Design review of antibody Fv variants against the antirepressor protein Cro

Target, antirepressor protein Cro from Enterobacteriaceae: MHECLKNKIHQKGLSQAGIARLIGLPQQVVSRWANGHQIPASRVLQLCEIMEWTVTPHELRPDIYPNPTDGLPCGNKCMANESLAVNNENHP

Starting Fv: VH: QVQLVQSGAEVKKPGASVKVSCKAFGYTFTKYDMHWVRQAPGQGLEWVGWINPKSGGTNYAQKFQGRVTMTRDTSISTAYMELSRLRSDDTAVYYCARERHLSGALTIWGQGTMVTVSS VL: DIQMTQSPSSVSASVGDRVTIACRASESIDYVLNWYQQRPGKAPQLLIYAADRLHSGVPSRFSGSGSGTDFTLTINSLQPEDFATYYCQQDYSSHSTFGGGTKLEIK

Predicted structure:
Amino acid sequence: MHECLKNKIHQKGLSQAGIARLIGLPQQVVSRWANGHQIPASRVLQLCEIMEWTVTPHELRPDIYPNPTDGLPCGNKCMANESLAVNNENHP
Amino acid sequence: QVQLVQSGAEVKKPGASVKVSCKAFGYTFTKYDMHWVRQAPGQGLEWVGWINPKSGGTNYAQKFQGRVTMTRDTSISTAYMELSRLRSDDTAVYYCARERHLSGALTIWGQGTMVTVSS
Amino acid sequence: DIQMTQSPSSVSASVGDRVTIACRASESIDYVLNWYQQRPGKAPQLLIYAADRLHSGVPSRFSGSGSGTDFTLTINSLQPEDFATYYCQQDYSSHSTFGGGTKLEIK
Repeated sequence: MHECLKNKIHQKGLSQAGIARLIGLPQQVVSRWANGHQIPASRVLQLCEIMEWTVTPHELRPDIYPNPTDGLPCGNKCMANESLAVNNENHP
Repeated sequence: QVQLVQSGAEVKKPGASVKVSCKAFGYTFTKYDMHWVRQAPGQGLEWVGWINPKSGGTNYAQKFQGRVTMTRDTSISTAYMELSRLRSDDTAVYYCARERHLSGALTIWGQGTMVTVSS
Repeated sequence: DIQMTQSPSSVSASVGDRVTIACRASESIDYVLNWYQQRPGKAPQLLIYAADRLHSGVPSRFSGSGSGTDFTLTINSLQPEDFATYYCQQDYSSHSTFGGGTKLEIK
């Protein structure tokens, strides 16, 4: 199992607590994701957005986003409509 | 330029409350969490809590639970910290500090607000 | 809450010296440890984040190391402007905490 999220958090000098407070979840939930537990489909795009797309939906859930560019924003905001159907909450 | 500008010094009596403001300039206020840190005269830094300015969510150090309230007004890019039931050992400089995105490292600090609690 | 213990509480040194300041966490904080410099009468300034990453604009004579519970800030070839108080801070847990500080004084 690849630790893509954990490695990116470390590479960028981020904290799991920092991610948790910005995404609005308990730090334990983010810790479980970083340790290889499956990220819920409804949270994938939100997490990618707050991390400023330094991780991609494909990297986090390749079973849902099988192509490397799946779920990525286009330069004109068109990608948001395809990926936000699961969660319409305000993103940071 | 990115900066945080705090309200002026306060002198309060024990039992009163104080509300310190912190106005943000030069960046998107809702993108970064805001922390509050205090420092009593001659003492070290003490973390008070944080506020997520987008959601309004907060978390406070245990020592301040029930006495501190952090709020914000996104229309004027301003964070607030209110501390109630003041006592003499609350005398300190109170800083607001903006977090580096997602890291908890505090990159931008306000100038500090001296709060003096004396009878 | 995670306790952060700094040592020494103060140190005297001369311009040009190498100084090492230690910070110890009461439990593992992985790499999530930041270092700050505070000159008298001023707000703190970030030096190091994520244990060993130099913040933008900080001179290369500052370096950080460590992981888990034991961390070190090193200042090579001290300059006059380095005489200040230094704080470590963890942000590993939901309640961030600071160390007690280390005052660096001119000999």

The starting Fv was modelled against Cro residues His10 to Leu22 and Ile50 to Glu52. Cro Arg21 formed salt bridges with VH Asp33, VH Glu99 and VL Asp91, while VH Leu102 lay against a hydrophobic patch nearby. Binder residues are marked VH or VL, and numbering is sequential along each chain.

All structures and outcomes here were computed, and none was confirmed by experiment. Each candidate was compared with the parent sequence, meaning the best design up to that point.

In the model, VL S94D appeared to leave the Fv better at binding Cro. The serine in CDR-L3 had made no consistent contact, whereas the aspartate rested against Cro Gln27 and hydrogen-bonded to its backbone. A carboxylate is a good acceptor for a backbone NH, which probably explained the gain. The mutation was carried forward.

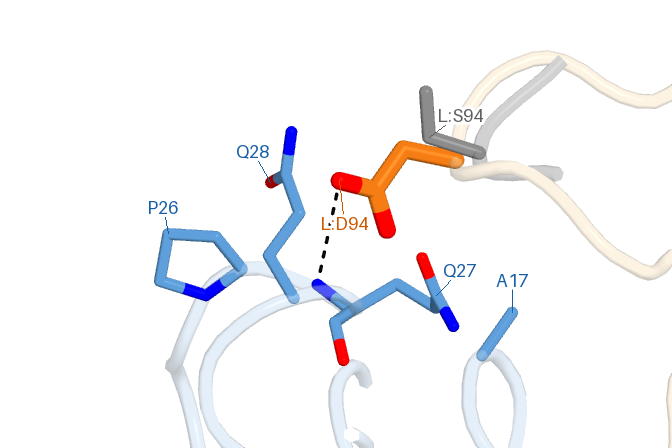
VL S94D beside Cro Pro26 and Gln27, with the old side chain in gray, the new one in orange and target residues in blue. Only one of the repeated predictions is pictured each time, with dashes for its possible hydrogen bonds; a bond that most other predictions lack is treated as absent in the text.

The predicted effect of VH H101Y on binding was an improvement. In the parent sequence, this CDR-H3 histidine touched only Cro Glu52. Tyrosine also reached Cro Leu22 and Ile50 and hydrogen-bonded to the Ile50 backbone. Its longer reach apparently outweighed the loss of the bonds from VH Arg100 to the Cro Lys12 and Gly13 backbone, and of the contact between VH Leu102 and Cro Met51. It joined the parent sequence.

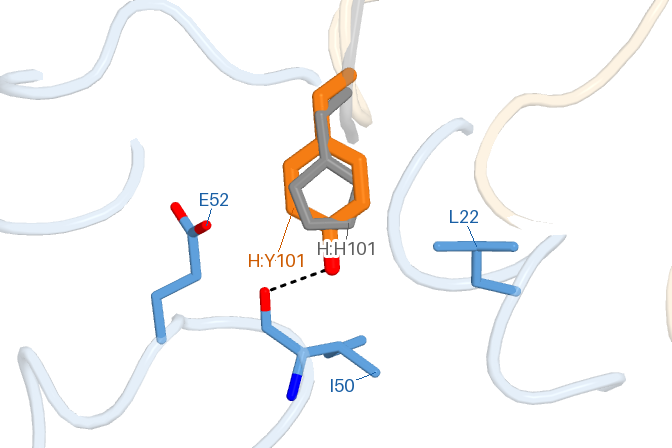
VH H101Y with Cro Leu22, Ile50 and Glu52.

Taken alone, the VL D91R candidate was expected to bind far less tightly than the parent sequence. The aspartate had hydrogen-bonded to Cro Ser15 and paired with Cro Arg21. With arginine, the complex could not be modelled reliably, plausibly because one positive charge now faced another.

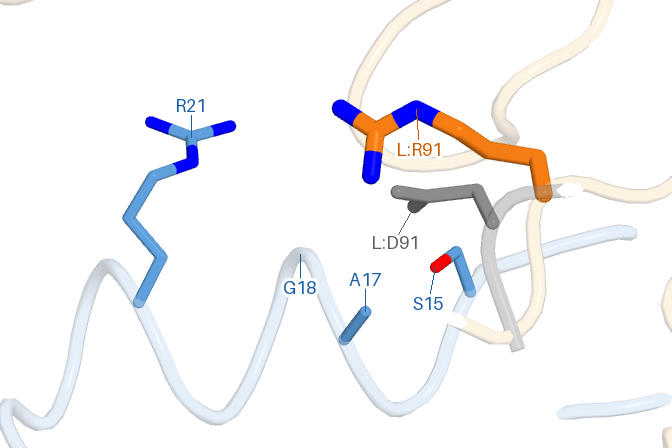
VL D91R near Cro Ser15 and Arg21.

VH N52R was likely, by the prediction, to be highly detrimental to binding. The CDR-H2 asparagine had hydrogen-bonded to the backbone of Cro Arg21. No dependable binding geometry emerged for the variant, but a long cationic side chain may have been hard to accommodate there.

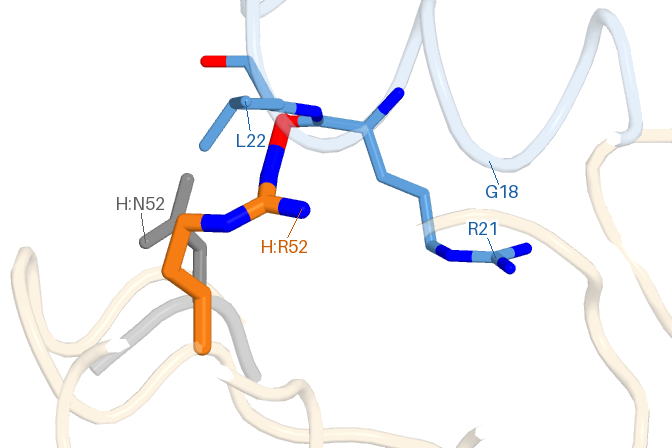
VH N52R with Cro Gly18, Arg21 and Leu22.

The VH Y101F substitution reduced predicted affinity. Phenylalanine still lay against Cro Leu22 and Glu52 but lost both the packing and the hydrogen bond at Cro Ile50. The earlier VH Arg100 and Leu102 contacts returned without making up the difference, which pointed to the value of the tyrosine hydroxyl.

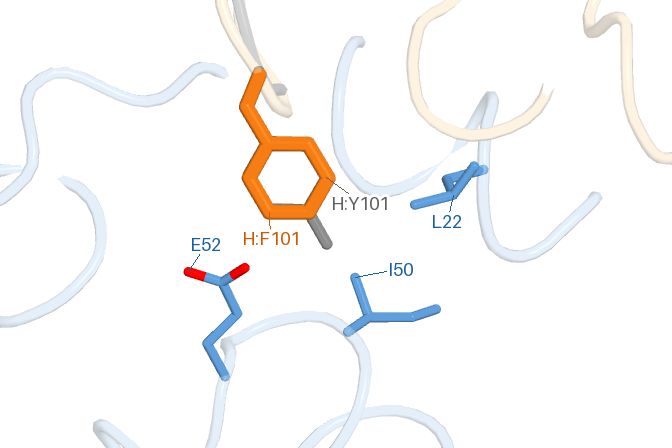
VH Y101F beside Cro Leu22, Ile50 and Glu52.

As modelled, VH N52A left the Fv worse at binding. Alanine only grazed Cro Arg21 and had no side-chain donor for its backbone, the likely cause of the decline. Elsewhere, VH Arg100 regained its bond to the Cro Lys12 backbone, and VL Asp94 lost a contact with Cro Pro26.

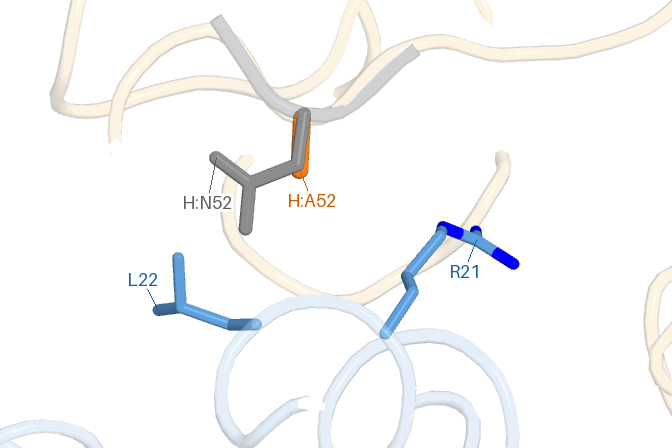
VH N52A next to Cro Arg21 and Leu22.

The computed effect of VH G104Y, judged against the parent sequence, was a large reduction in binding. This CDR-H3 glycine had sat just within reach of Cro Ser15 and Arg21. The variant could not be placed on Cro with confidence, perhaps because there was no room for a ring.

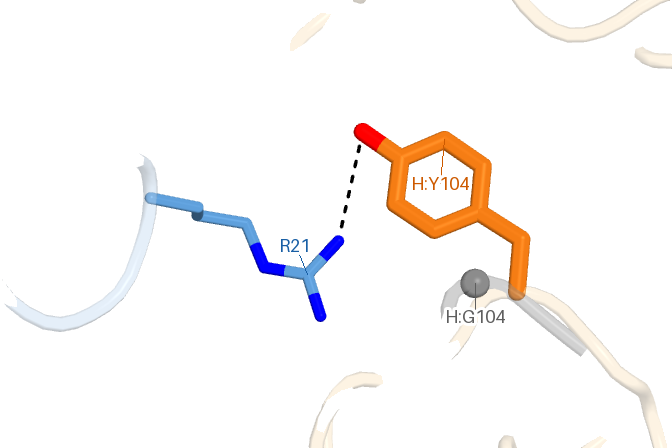
VH G104Y with Cro Arg21.

The VL D91S candidate was predicted to bind much less tightly, and it yielded no trustworthy complex. Serine can form hydrogen bonds but cannot replace the salt bridge to Cro Arg21. Since a small neutral residue and a large positive one both fared badly, the carboxylate itself seemed to matter.

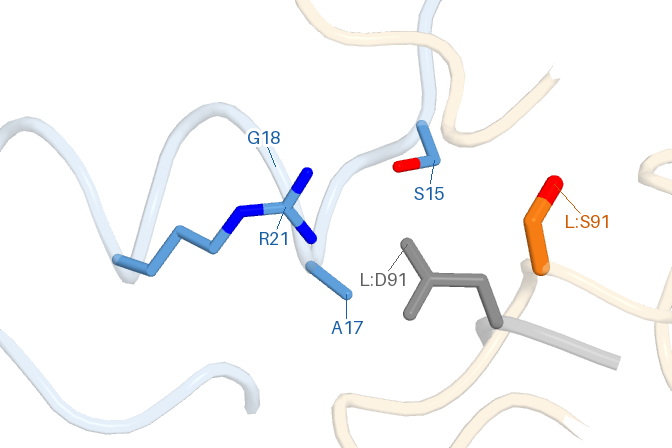
VL D91S beside Cro Ser15 and Arg21.

Relative to the parent sequence, VH N52D was computed to be strongly detrimental, and the docking became uncertain. Aspartate is about the size of asparagine but lacks its amide NH2. It probably set a negative charge against the Cro Arg21 backbone where a donor had been.

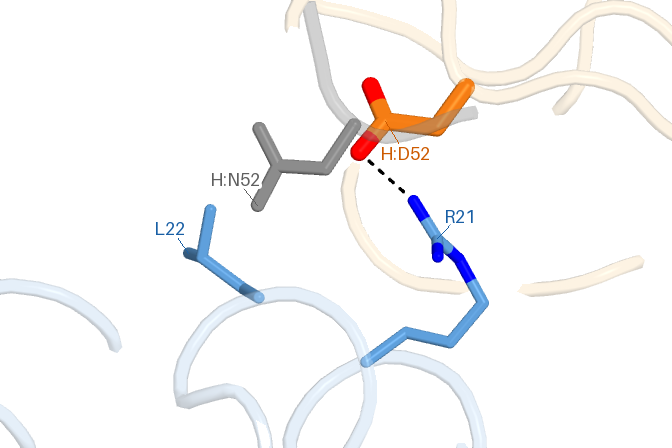
VH N52D near Cro Arg21 and Leu22.

The VL R53Y substitution lowered modelled affinity. Tyrosine hydrogen-bonded to the backbone of Cro His10 and Gln11 just as the CDR-L2 arginine had, so the local contacts did not explain the result. Further away, VL Tyr31 lost a bond to the Cro Ile9 backbone and VL Asp94 lost touch with Cro Pro26, while VH Arg100 and Leu102 gained contacts.

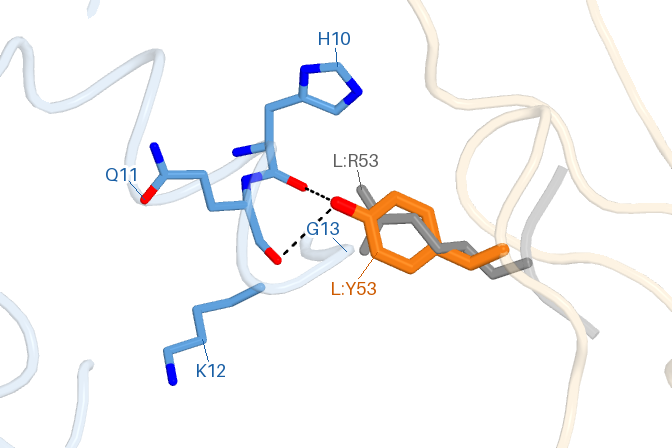
VL R53Y alongside Cro His10 to Gly13.

In the model, VH G104D appeared to make the Fv far worse at binding, with no credible arrangement of the complex. Even a charge complementary to nearby Cro Arg21 was not tolerated. Together with the tyrosine result, this suggested that the loop needed glycine's small size or its backbone freedom.

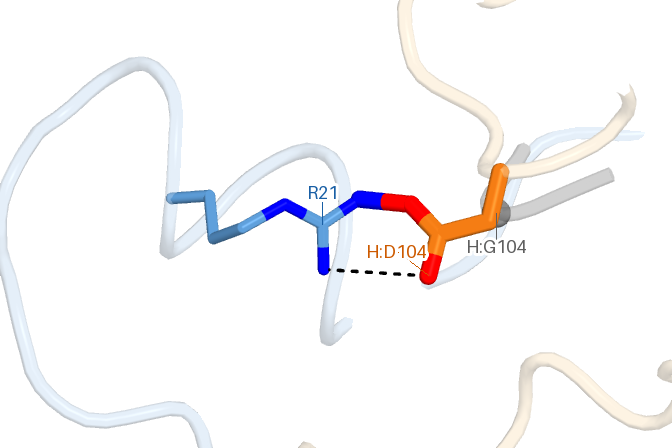
VH G104D beside Cro Arg21.

The predicted effect of VL Y31M was a reduction in binding. The CDR-L1 tyrosine had rested on Cro His10 and hydrogen-bonded to the backbone of Cro Ile9, His10 and Leu14. Methionine kept only the packing, while VH Arg100 regained its bond to Cro Lys12. These changes alone did not establish the cause of the drop.

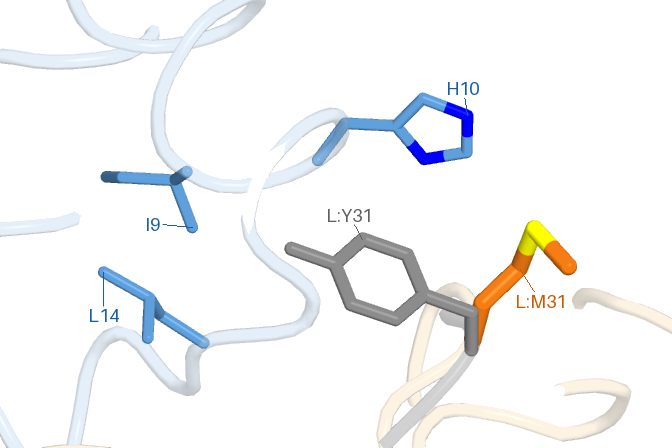
VL Y31M with Cro Ile9, His10 and Leu14.

On its own, VH D33Y was expected to make binding far weaker. The CDR-H1 aspartate had lain against Cro Arg21 and formed a salt bridge with it. The variant gave no reliable structure, so this candidate could not separate the loss of charge from the added bulk.

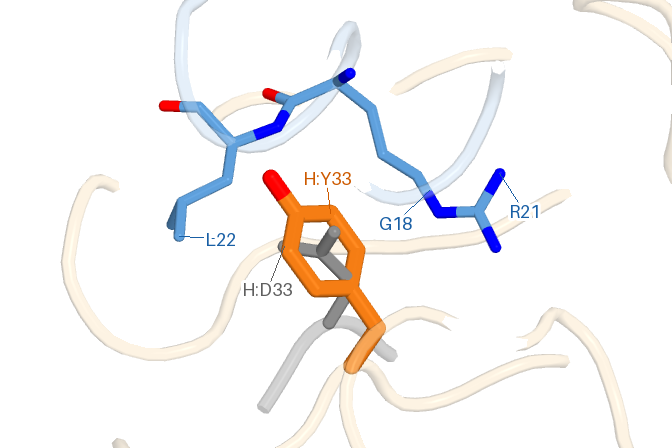
VH D33Y near Cro Gly18, Arg21 and Leu22.

VH D33I was likely, according to the model, to benefit binding. Isoleucine gave up the salt bridge but stayed against Cro Arg21 and also reached Cro Leu22, and VH Leu102 recovered its contact with Cro Met51. With VH Glu99 and VL Asp91 still pairing with the arginine, compact hydrophobic packing seemed worth more here than another charge. By inference, tyrosine had suffered from its size or shape. The mutation was carried forward.

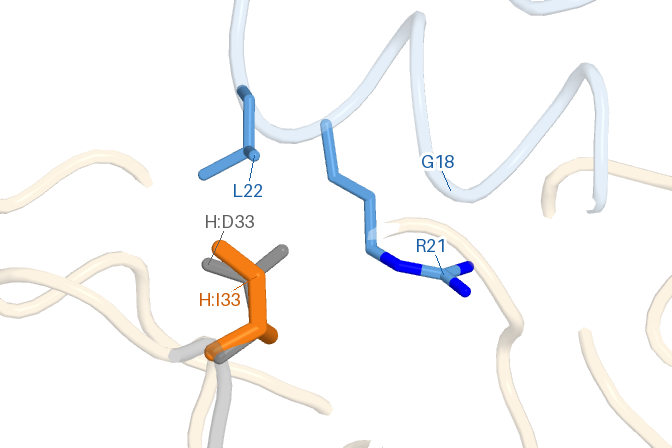
VH D33I near Cro Gly18, Arg21 and Leu22.

The VH L102G substitution was roughly neutral for predicted affinity. Glycine kept the main-chain hydrogen bond with Cro Ser15 but shed all packing against Cro Leu14, Ile19, Leu22, Ile50 and Met51. The contacts of VL Tyr31 with Cro Ile9 and of VL Ala50 with Cro Gly13 also disappeared. The contacts did not explain why so much could be lost at so little cost. Leucine was retained.

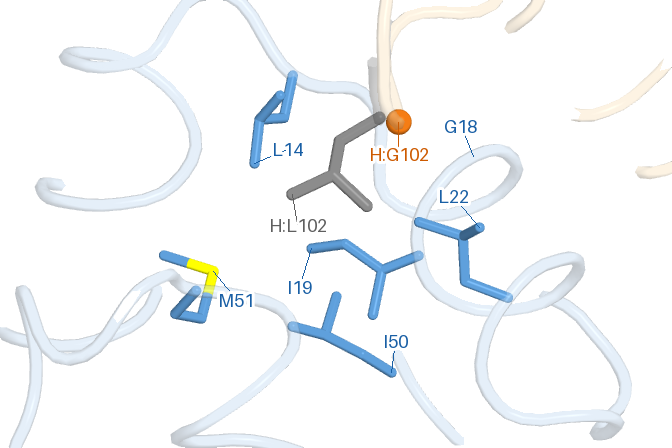
VH L102G among Cro Leu14, Ile19, Leu22, Ile50 and Met51.

As computed, VH Y101I left the Fv worse at binding. Isoleucine merely brushed Cro Leu14 and Leu22, where tyrosine had packed against Cro Leu22 and Glu52 and bonded to the Cro Ile50 backbone. As with phenylalanine, hydrophobicity seemed a poor substitute for a ring tipped with a donor.

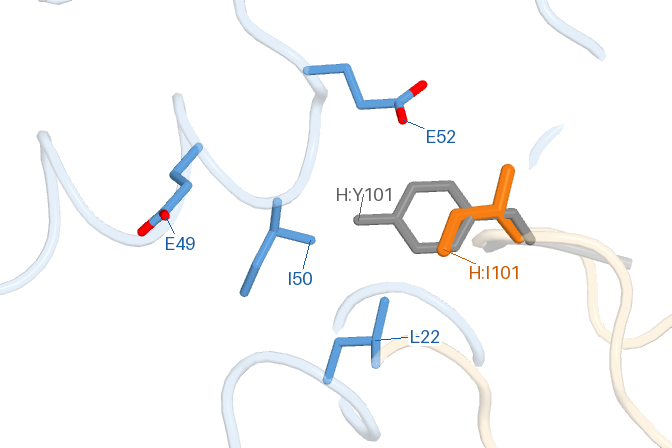
VH Y101I with Cro Leu22, Ile50 and Glu52.

The modelled effect of VL Y31N on binding was about neutral. Asparagine made only glancing contact with Cro His10, giving up the tyrosine's bonds to the Cro backbone and its packing at Cro His10 and Gly13. Those interactions thus appeared dispensable, at least in this parent sequence, which stayed unchanged.

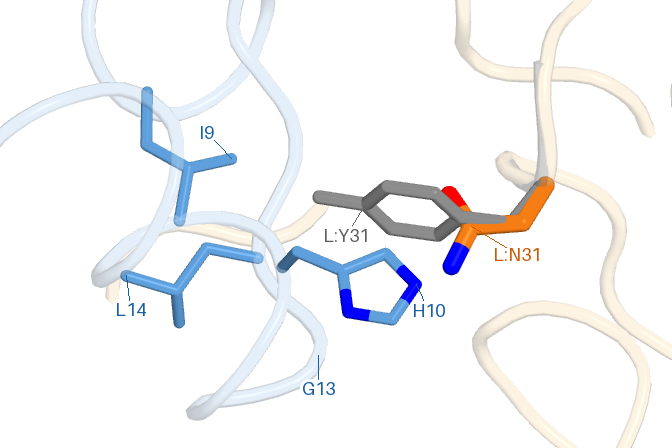
VL Y31N beside Cro Ile9, His10, Gly13 and Leu14.

The VL Y31R candidate was predicted to bind about as tightly as the parent sequence and was not adopted. Arginine kept only the packing against Cro His10, as methionine had. The contacts therefore did not explain why methionine alone fared worse, although it had been tested before VH D33I was added.

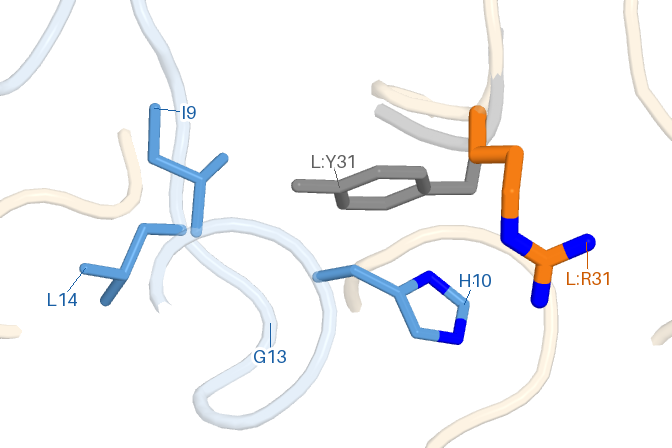
VL Y31R beside Cro Ile9, His10, Gly13 and Leu14.

The best design of the series was VL S94D + VH H101Y + VH D33I, which was predicted to bind far better than the starting Fv and had a confidently modelled interface.

Final Fv: VH: QVQLVQSGAEVKKPGASVKVSCKAFGYTFTKYIMHWVRQAPGQGLEWVGWINPKSGGTNYAQKFQGRVTMTRDTSISTAYMELSRLRSDDTAVYYCARERYLSGALTIWGQGTMVTVSS VL: DIQMTQSPSSVSASVGDRVTIACRASESIDYVLNWYQQRPGKAPQLLIYAADRLHSGVPSRFSGSGSGTDFTLTINSLQPEDFATYYCQQDYSDHSTFGGGTKLEIK

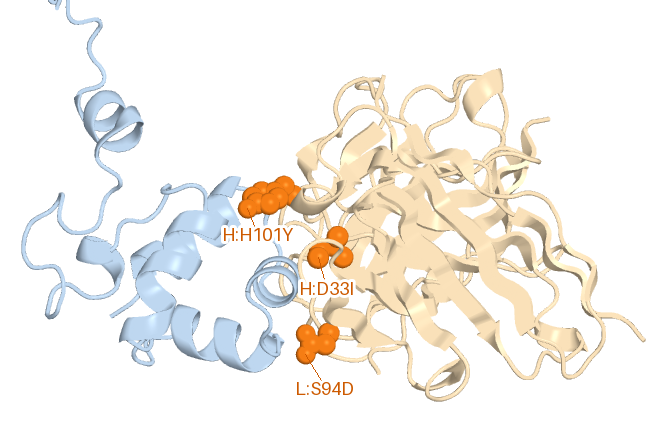
The whole final complex, with Cro in pale blue, the Fv in pale orange and the side chains that differ from the start as orange spheres.

Overall, the predictions favored a binder built around Cro Arg21, with an acid at VL 91, a small neutral donor such as asparagine at VH 52, glycine at VH 104 and a compact hydrophobic residue such as isoleucine at VH 33. They also favored side chains that reached the Cro backbone, namely tyrosine at VH 101 for Cro Ile50 and aspartate at VL 94 for Cro Gln27, and they preferred arginine to tyrosine at VL 53. VH Trp50 and Glu99 contacted Cro Arg21, and VH Lys31 paired with Cro Glu52, but these were never varied.

VH 102 and VL 31 were more forgiving than their contacts suggested, the first accepting glycine and the second asparagine or arginine, though methionine there was unfavorable. The predictions argued against phenylalanine or isoleucine at VH 101 and alanine at VH 52. They argued most strongly against removing the VL 91 carboxylate, placing a charge at VH 52, adding a side chain at VH 104 or putting a bulky ring at VH 33.